# Tuning an antibody Fv against ribosomal protein S8

The target is the archaeal 30S ribosomal protein S8: MIMVNTLADALNVIKNAERARQKEVIVSPASKLIQRVLRIFQQHAYIGEFERYDDGRQGKFKVALLGRINQCEALLRLNYKFEQYEELERRLLPAPGLGIIILTTNEGIMTMSEADEKGIGGITLAYVY

The starting Fv, with its heavy chain (HC) and light chain (LC) each numbered sequentially, is: VH: QVQLQESGPGLVKPSETLSLTCTVSGFSVDDYHNHWVRQAPGKGLEWLGVIDDEGVILYNTPFTSRLTISVDTSKNQFSLKLSSVTAADTAVYYCARNDLGSLDHWGQGTLVTVSS VL: EIVLTQSPDFQSVTPKEKVTITCRASQSIRTYLHWYQQKPDQSPKLLIKHASTLESGIPSRFSGSGSGTDFTLTINSLEAEDAATYYCQQGKSMELTFGQGTKLEIK

This is the structural model for those sequences.
């Protein structure tokens, strides 16, 4: 079975809409993973408000765009120890302290900065800057 | 009420594939990380692998070539296949749910014996 | 790989006494350490999560302490039903590991 990466599709749609200077974008299908990633984007001011609405299927997200995203991508799902986070940040983000990397961990989905502070490893999901 | 239940054949011949299914109730299989753990008779607990709430799988390193974990969200089940078994794979196999780092609910376990 | 070493492997204990079981990690796991009880012919049962938090429904005679590399499970006033094997487990990494187990028997 070929796995479909709907997070990658969602982030590409957001990125393309941001580059086209659109004020909002529709992301489909909705999922709990995409919702959690969008919440983190919102908390770090990369997007505005978003809301889920029922389309008779899995639903959609309507996302307000702020023009603050230069790049975002889903990452290959690889497991990292927290000792490896500094190298990963240097490879994926443009400068120290700019942008975020999002992970899933045993303690939940969080930014790499949060995981580093907690001293826990995780699997990469996405980045934005 | 949260429950996990292992099912599958209790006897497997050497070199064949061990196949088990965990059926969960009281929660959706795709809302938690779910694990397989085994225990050889008289021995300790051995972690085999995890499938996360989005279907991403991580295996214990010695098993990466022989172990397959999968999920069927429509049946609320996740499964284990271990190929090329030997007598060393005789164990009680458990499925368990991860809640924020700990394994808070376990199945009752099923003994699988590898014998010619 | 994070190795957990429990001590002792086995202990024969008189009822009503205090019992202490230790778990030592090969590297710091902060407080990402959990304890399980396994009675004969039963599945493991979660007792303590995150080093010191008692799981709901577990008797208050059980307690946990420690951080970093050294952890302790304490049973104040042992009861006969506490005869079991106890395991520690780390969750710092996605790849879980268990200690080798500590078997408690009643004298």
């Amino acid at each position: 079975m070929i796995m479909v990466n709907t997070l990658a599709d969602a982030l590409n749609v957001i990125k393309n809409a941001e580059r086209a200077r659109q004020k909002e974008v529709i992301v489909s299908p909705a999922s709990k993973l995409i919702q959690r990633v969008l919440r983190i984007f919102q908390q770090h001011a990369y997007i505005g408000e978003f809301e889920r609405y029922d389309d008779g299927r899995q639903g959609k997200f309507k996302v307000a765009l702020l023009g603050r995203i230069n790049q975002c991508e889903a990452l290959l799902r690889l497991n990292y120890k927290f000792e490896q986070y500094e190298e990963l940040e240097r490879r994926l983000l443009p400068a120290p302290g700019l942008g975020i990397i999002i992970l899933t961990t045993n303690e939940g989905i969080m930014t790499m900065s949060e995981a580093d502070e907690k001293g826990i490893g995780g699997i990469t999901l996405a980045y934005v800057y | 009420q949260v429950q996990l239940q292992e099912s599958g054949p209790g006897l497997v011949k050497p070199s064949e594939t061990l196949s088990l299914t965990c059926t969960v109730s009281g929660f959706s299989v795709d809302d938690y990380h779910n694990h397989w753990v085994r225990q050889a008779p008289g021995k300790g607990l051995e972690w085999l692998g995890v499938i996360d709430d989005e279907g991403v799988i991580l295996y214990n390193t010695p098993f990466t070539s022989r172990l397959t974990i999968s999920v069927d969200t429509s049946k609320n089940q996740f499964s284990l296949k271990l190929s090329s078994v030997t007598a060393a794979d005789t164990a009680v196999y458990y499925c368990a749910r991860n809640d924020l780092g700990s394994l808070d609910h376990w199945g009752q376990g099923t003994l699988v014996t590898v014998s010619s | 790989e994070i190795v957990l070493t429990q001590s002792p492997d086995f202990q024969s204990v008189t009822p009503k006494e205090k019992v202490t079981i230790t778990c030592r990690a090969s590297q710091s796991i902060r407080t990402y350490l959990h304890w399980y009880q396994q009675k004969p012919d039963q599945s493991p049962k979660l007792l303590i999560k995150h080093a010191s938090t008692l799981e709901s429904g577990i008797p208050s005679r059980f307690s946990g302490s420690g951080s970093g590399t050294d952890f302790t499970l304490t049973i104040n006033s042992l009861e006969a039903e506490d005869a079991a094997t106890y395991y520690c487990q780390q969750g710092k990494s996605m790849e879980l590991t268990f200690g080798q187990g500590t078997k408690l028997e009643i004298k």

Every structure and change in binding described here is a computer prediction, and none is an experimental measurement.

## Step 1

What happens when the starting design takes LC R30G and LC Y32W together?

Computed binding goes down sharply. Originally, LC Arg30 hydrogen-bonds to the backbone of target Glu117 and Lys118, while LC Tyr32 bonds to that lysine's backbone and lies against target Glu107, Lys118 and Ile120. Glycine has no side chain, and tryptophan is bulkier than tyrosine and lacks its hydroxyl. Either could hurt, but the variant cannot be placed reliably on the target.

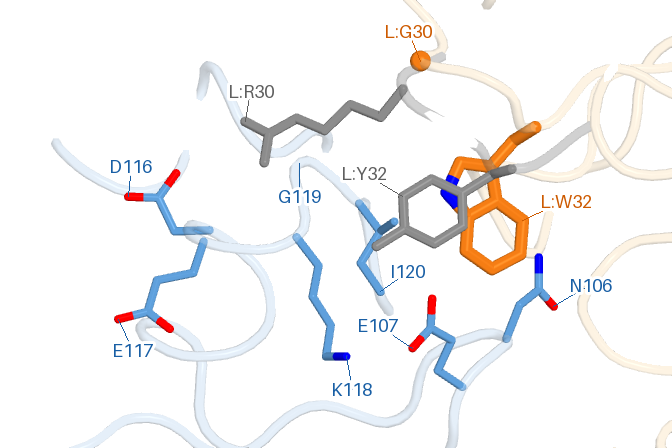
LC R30G and Y32W near target Asn106, Glu107 and Asp116 to Ile120, with old side chains gray, new ones orange and target residues blue. In every panel, a dashed line is a polar contact in that particular model; the text counts only contacts that most of the models share.

## Step 2

How does LC M94T affect the design?

The variant is expected to be a much weaker binder. LC Met94, in CDR-L3, nestles among target Asn79, Thr105, Asn106 and Ile123. No dependable structure emerges with threonine, but its short, branched side chain probably cannot fill the space that flexible methionine occupies.

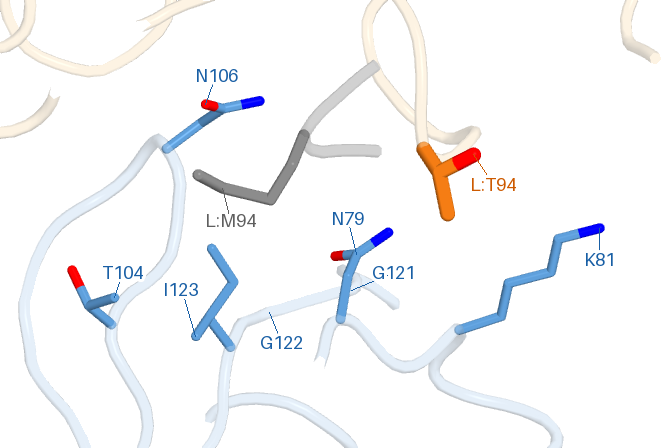
LC M94T, overlaid on the earlier design's pose, near target Asn79, Asn106 and Ile123.

## Step 3

What follows from pairing HC N98D with HC L100Y?

Computed binding goes down a long way. In the starting CDR-H3, HC Asn98 grazes target Asn106 and HC Leu100 rests against target Glu107. Aspartate might be repelled by that glutamate, or tyrosine might crowd the loop. The new geometry is uncertain, and the two effects cannot be separated.

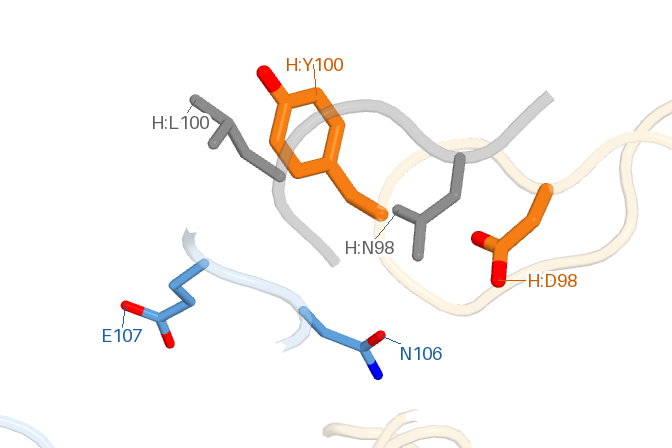
HC N98D and L100Y beside target Asn106 and Glu107.

## Step 4

Which way does HC V56I move the prediction?

Computed binding goes down. HC Val56, in CDR-H2, sits against target Arg77 and Ile123. Isoleucine adds just one carbon, so the loss suggests limited room here, although there is no trustworthy model of the new complex to confirm it.

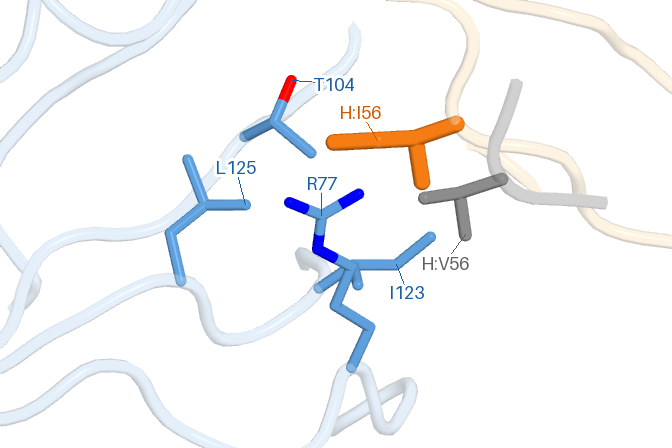
HC V56I near target Arg77, Thr104, Ile123 and Leu125.

## Step 5

How do HC H33Q and HC L58D fare together?

The expected result is a far weaker binder, with no clear bound arrangement. Beforehand, HC His33 lightly brushes target Thr104, Thr105 and Asn106, and HC Leu58 leans on target Asn79. Aspartate replaces a nonpolar contact with a charge that may be costly to bury, though glutamine could share the blame.

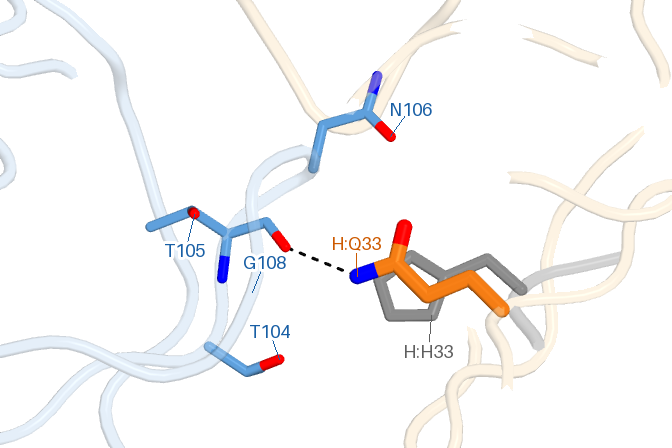
HC H33Q near target Thr104, Thr105, Asn106 and Gly108.

## Step 6

What if HC H33Q comes with HC V56I instead?

Computed binding goes down, roughly as with V56I alone. The modelled complex is too uncertain to show what becomes of the contacts around target Thr104 and Arg77. Since H33Q appears in both this step and the previous one, the steeper fall there may reflect L58D. The starting sequence remains the working design.

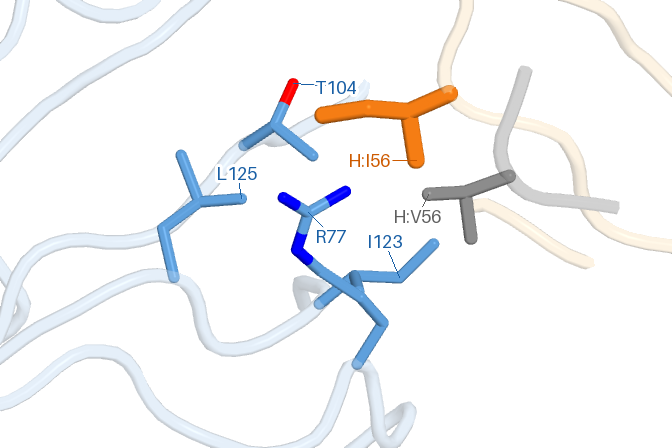
HC V56I with target Arg77, Thr104, Ile123 and Leu125.

## Step 7

What is the effect of LC E95S?

Computed binding goes down steeply. LC Glu95 makes only glancing contact with target Asn79, and the serine variant has no reliable placement, so the contacts do not explain the size of the loss. One possibility is that negative charge on CDR-L3 matters.

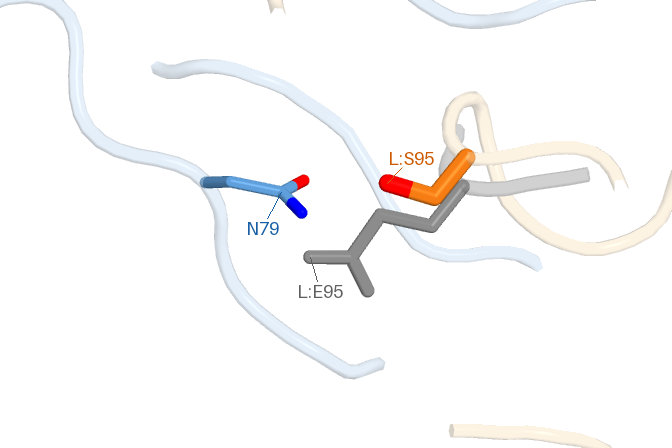
LC E95S beside target Asn79.

## Step 8

How does the design respond to LC S93D?

It is expected to be a much stronger binder. LC Ser93 offers just a hydrogen bond from its backbone to target Asn106. Aspartate keeps this, lies against target Lys81 in a salt bridge, and bonds to the backbone of target Gly121. Pairing opposite charges probably drives the gain.

Elsewhere, HC Asn98 gains a hydrogen bond to the backbone of target Asn106, and LC Glu95 gains one to target Asn79. LC S93D enters the working design.

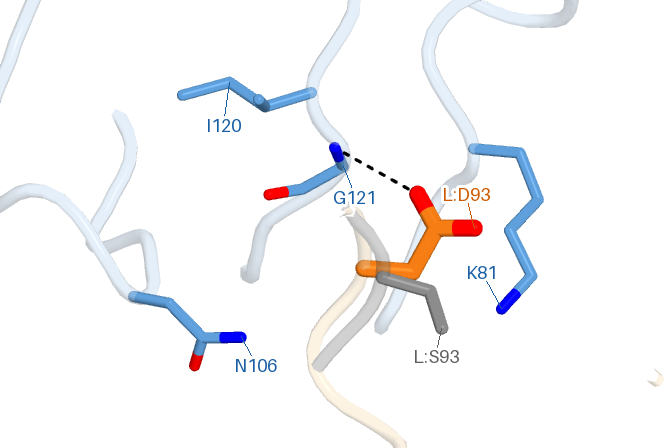
LC S93D near target Lys81, Asn106, Ile120 and Gly121.

## Step 9

Where do HC N98Q and LC Y32S take the working design?

Computed binding goes down, and neither is kept. HC Gln98 touches and hydrogen-bonds to target Asn106, in place of asparagine's bond to that residue's backbone. LC Ser32 loses tyrosine's hold on target Lys118 and only skims target Glu107 and Ile120. Contact between HC His33 and target Thr104 also loosens. Either mutation could be responsible.

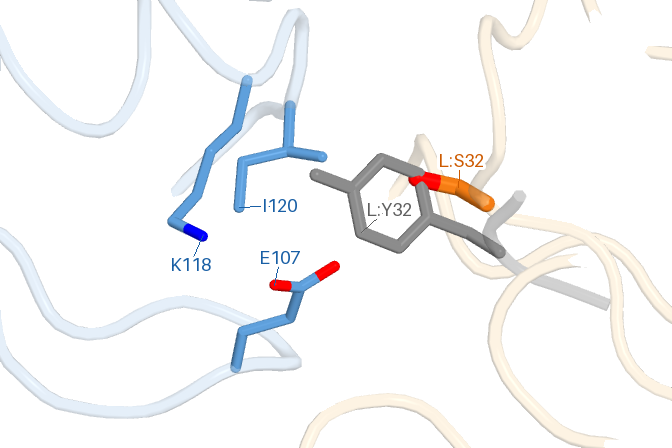
LC Y32S near target Glu107, Lys118 and Ile120.

## Step 10

What comes of combining HC G101T and LC H50R?

A much weaker binder is expected, so both are dropped. HC Gly101 forms a backbone-to-backbone hydrogen bond with target Asn106, whereas threonine presses against target Asn106 and Glu107 without it. LC Arg50 trades histidine's hydrogen bond and close fit with target Glu107 for a salt bridge.

HC His33 also loses its contacts with target Thr104. The two larger side chains may shift the interface, at a cost the new salt bridge cannot repay.

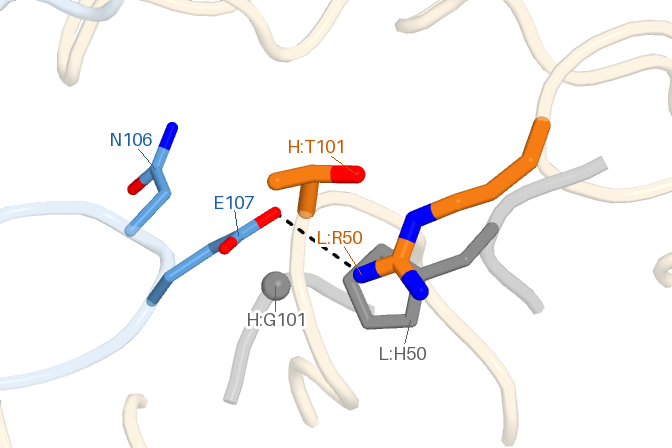
HC G101T and LC H50R beside target Asn106 and Glu107.

## Step 11

What does HC I57T do?

Computed binding stays about the same, and the mutation is not adopted here. Neither side chain keeps in contact with the target, which probably explains the tolerance. HC Asp52 loses contact with target Ile123 and HC Asp53 loses its hydrogen bond to target Thr104, with no evident cost.

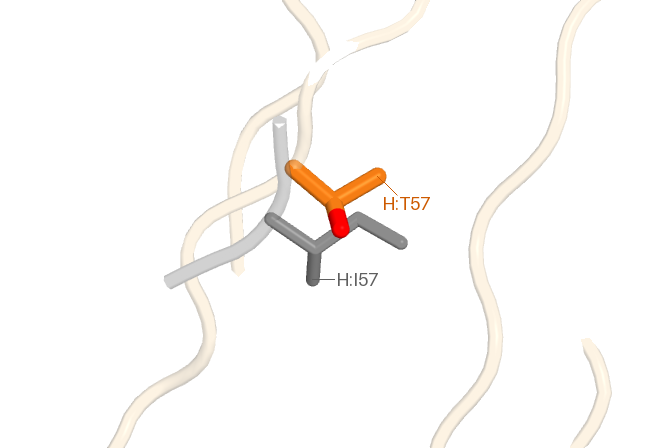
HC I57T, with no target residue close enough to be drawn.

## Step 12

How does HC H33N compare with the working design?

It is expected to be a weaker binder, so histidine stays. In the working design, HC His33 now hydrogen-bonds to target Thr104 and fits against both it and target Thr105. Asparagine makes only faint contact with target Thr105 and Asn106, suggesting that the small amide lacks the ring's reach and surface.

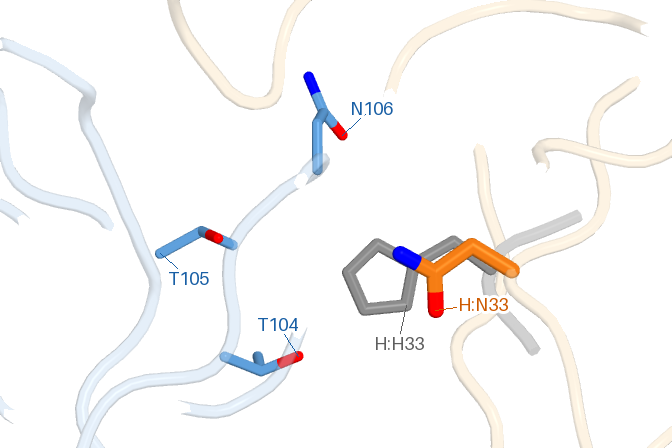
HC H33N near target Thr104, Thr105 and Asn106.

## Step 13

What results from HC D53E together with HC N98L?

Computed binding goes up, and both join the working design. HC Glu53 retains aspartate's hydrogen bond to target Thr104. HC Leu98 gives up the bond to the backbone of target Asn106 and settles against that residue instead.

HC Leu100 also gains contact with target Glu107, and the backbone of HC Asp31 bonds to target Arg36. A snugger CDR-H3 or a longer acid could help, but neither mutation is tested alone.

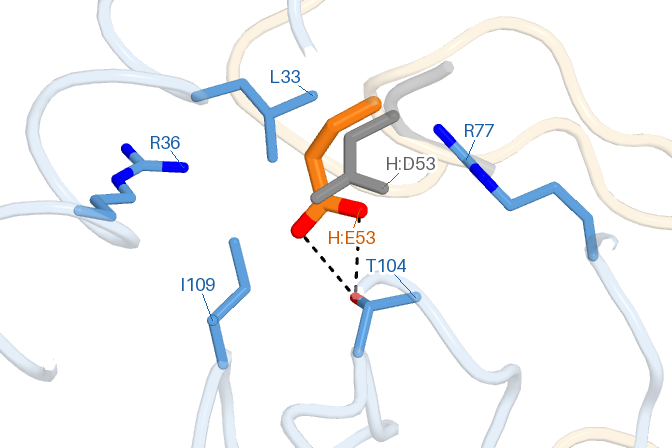
HC D53E near target Leu33, Arg36, Arg77, Thr104 and Ile109.

## Step 14

What happens when HC D52V accompanies HC I57T?

The pair is expected to make a stronger binder, and both are carried forward. HC Val52, like the aspartate before it, only grazes target Thr104 and Ile123, and HC Thr57 makes no lasting contact. The gains appear nearby: HC Glu53 closes against target Leu33 and Thr104, and HC Glu54 against target Asn5, although some other contacts fade.

Because I57T alone is neutral in step 11, D52V is the likelier cause. Removing a charge beside two glutamates may let the loop settle.

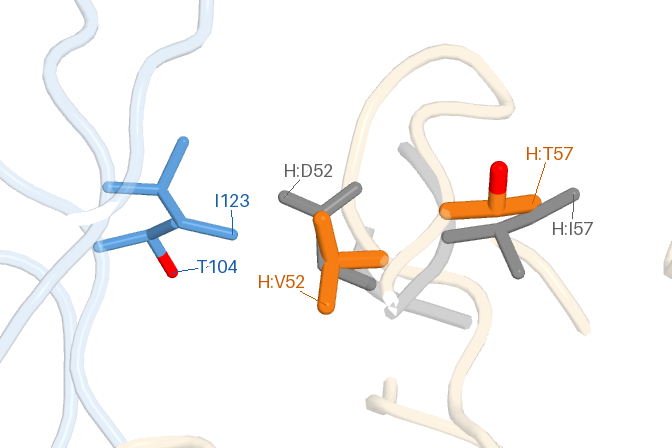
HC D52V and I57T with target Thr104 and Ile123.

## Step 15

How does LC Y32N play out?

Computed binding is essentially unchanged, and the working design keeps tyrosine. Asparagine loses the ring's close contacts with target Glu107, Lys118 and Ile120, along with its backbone hydrogen bond. Possibly in compensation, LC Arg30 meets target Gly119 and LC Lys92 forms a salt bridge with target Glu83. A side chain with extensive contacts can still be replaceable.

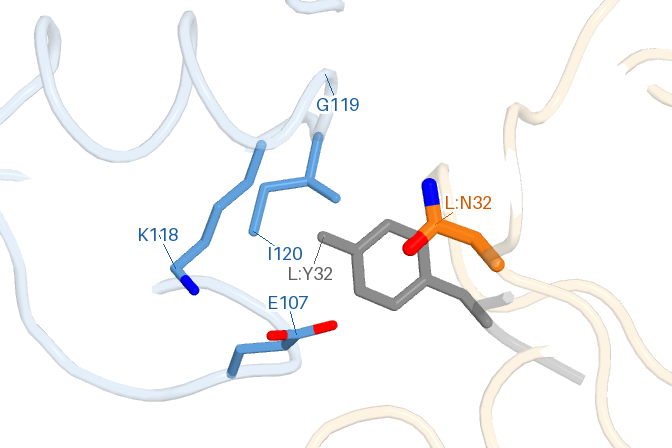
LC Y32N near target Glu107, Lys118, Gly119 and Ile120.

## Step 16

What do HC V52S and LC M94Q do together?

Computed binding goes down heavily, and both are discarded. HC Ser52 lacks even valine's light contact, and HC Glu53 no longer fits against target Leu33 and Thr104. LC Gln94 still meets target Asn79, Thr105 and Gly122 and adds a bond to the backbone of target Asn106, but loses target Ile123. Both mutations put polar groups where nonpolar ones approach that isoleucine, a plausible shared cause.

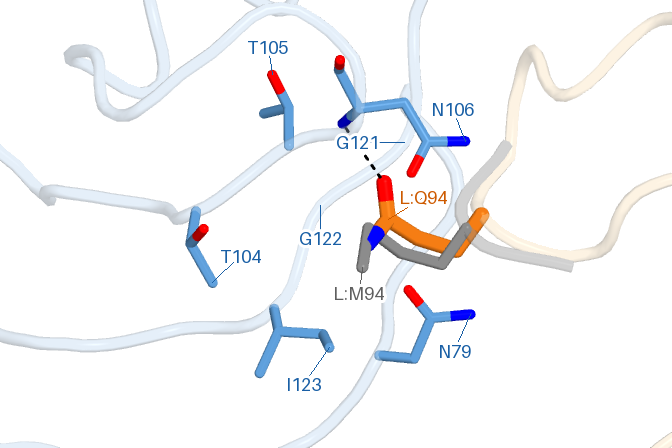
LC M94Q near target Asn79, Thr105, Asn106, Gly122 and Ile123.

## What this target wants from a binder

The best design carries LC S93D with HC D52V, D53E, I57T and N98L, and is expected to be a far stronger binder than the start: VH: QVQLQESGPGLVKPSETLSLTCTVSGFSVDDYHNHWVRQAPGKGLEWLGVIVEEGVTLYNTPFTSRLTISVDTSKNQFSLKLSSVTAADTAVYYCARLDLGSLDHWGQGTLVTVSS VL: EIVLTQSPDFQSVTPKEKVTITCRASQSIRTYLHWYQQKPDQSPKLLIKHASTLESGIPSRFSGSGSGTDFTLTINSLEAEDAATYYCQQGKDMELTFGQGTKLEIK

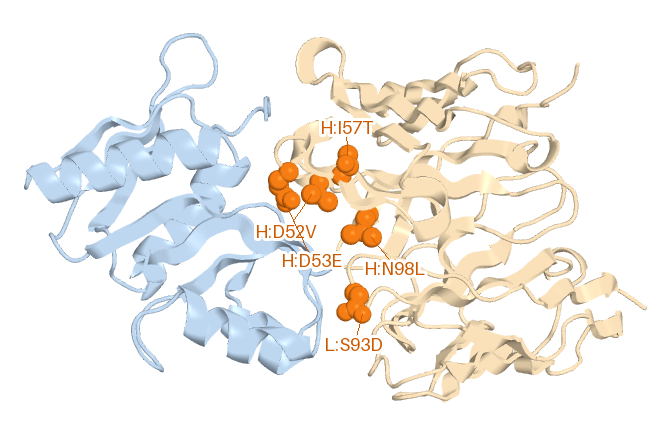
The whole final complex, with the target pale blue, the binder pale orange and side chains that differ from the start as orange spheres.

The predictions speak most clearly about CDR-L3. They favor aspartate at LC 93 and glutamate at LC 95, both paired with target Lys81 in the final model, and the long, nonpolar LC Met94 reaching target Ile123.

On the heavy chain, they favor the HC His33 ring against target Thr104 and a compact HC Val56 against target Arg77. Nonpolar HC Val52 and Leu98 and acidic HC Glu53 are favored too, though on evidence from paired mutations. Similarly indirect evidence supports keeping HC Gly101 for its backbone bond to target Asn106, LC His50 beside target Glu107, and LC Arg30 at the backbone of target Glu117 and Lys118. HC 57 accepts isoleucine or threonine, and LC 32 tyrosine or asparagine.

The predictions disfavor short or polar replacements at LC 94, loss of the acid at LC 95, a small amide at HC 33 and extra bulk at HC 56. More tentatively, they argue against aspartate at HC 58 or 98 and larger side chains at HC 100, HC 101 and LC 50, around target Asn106 and Glu107.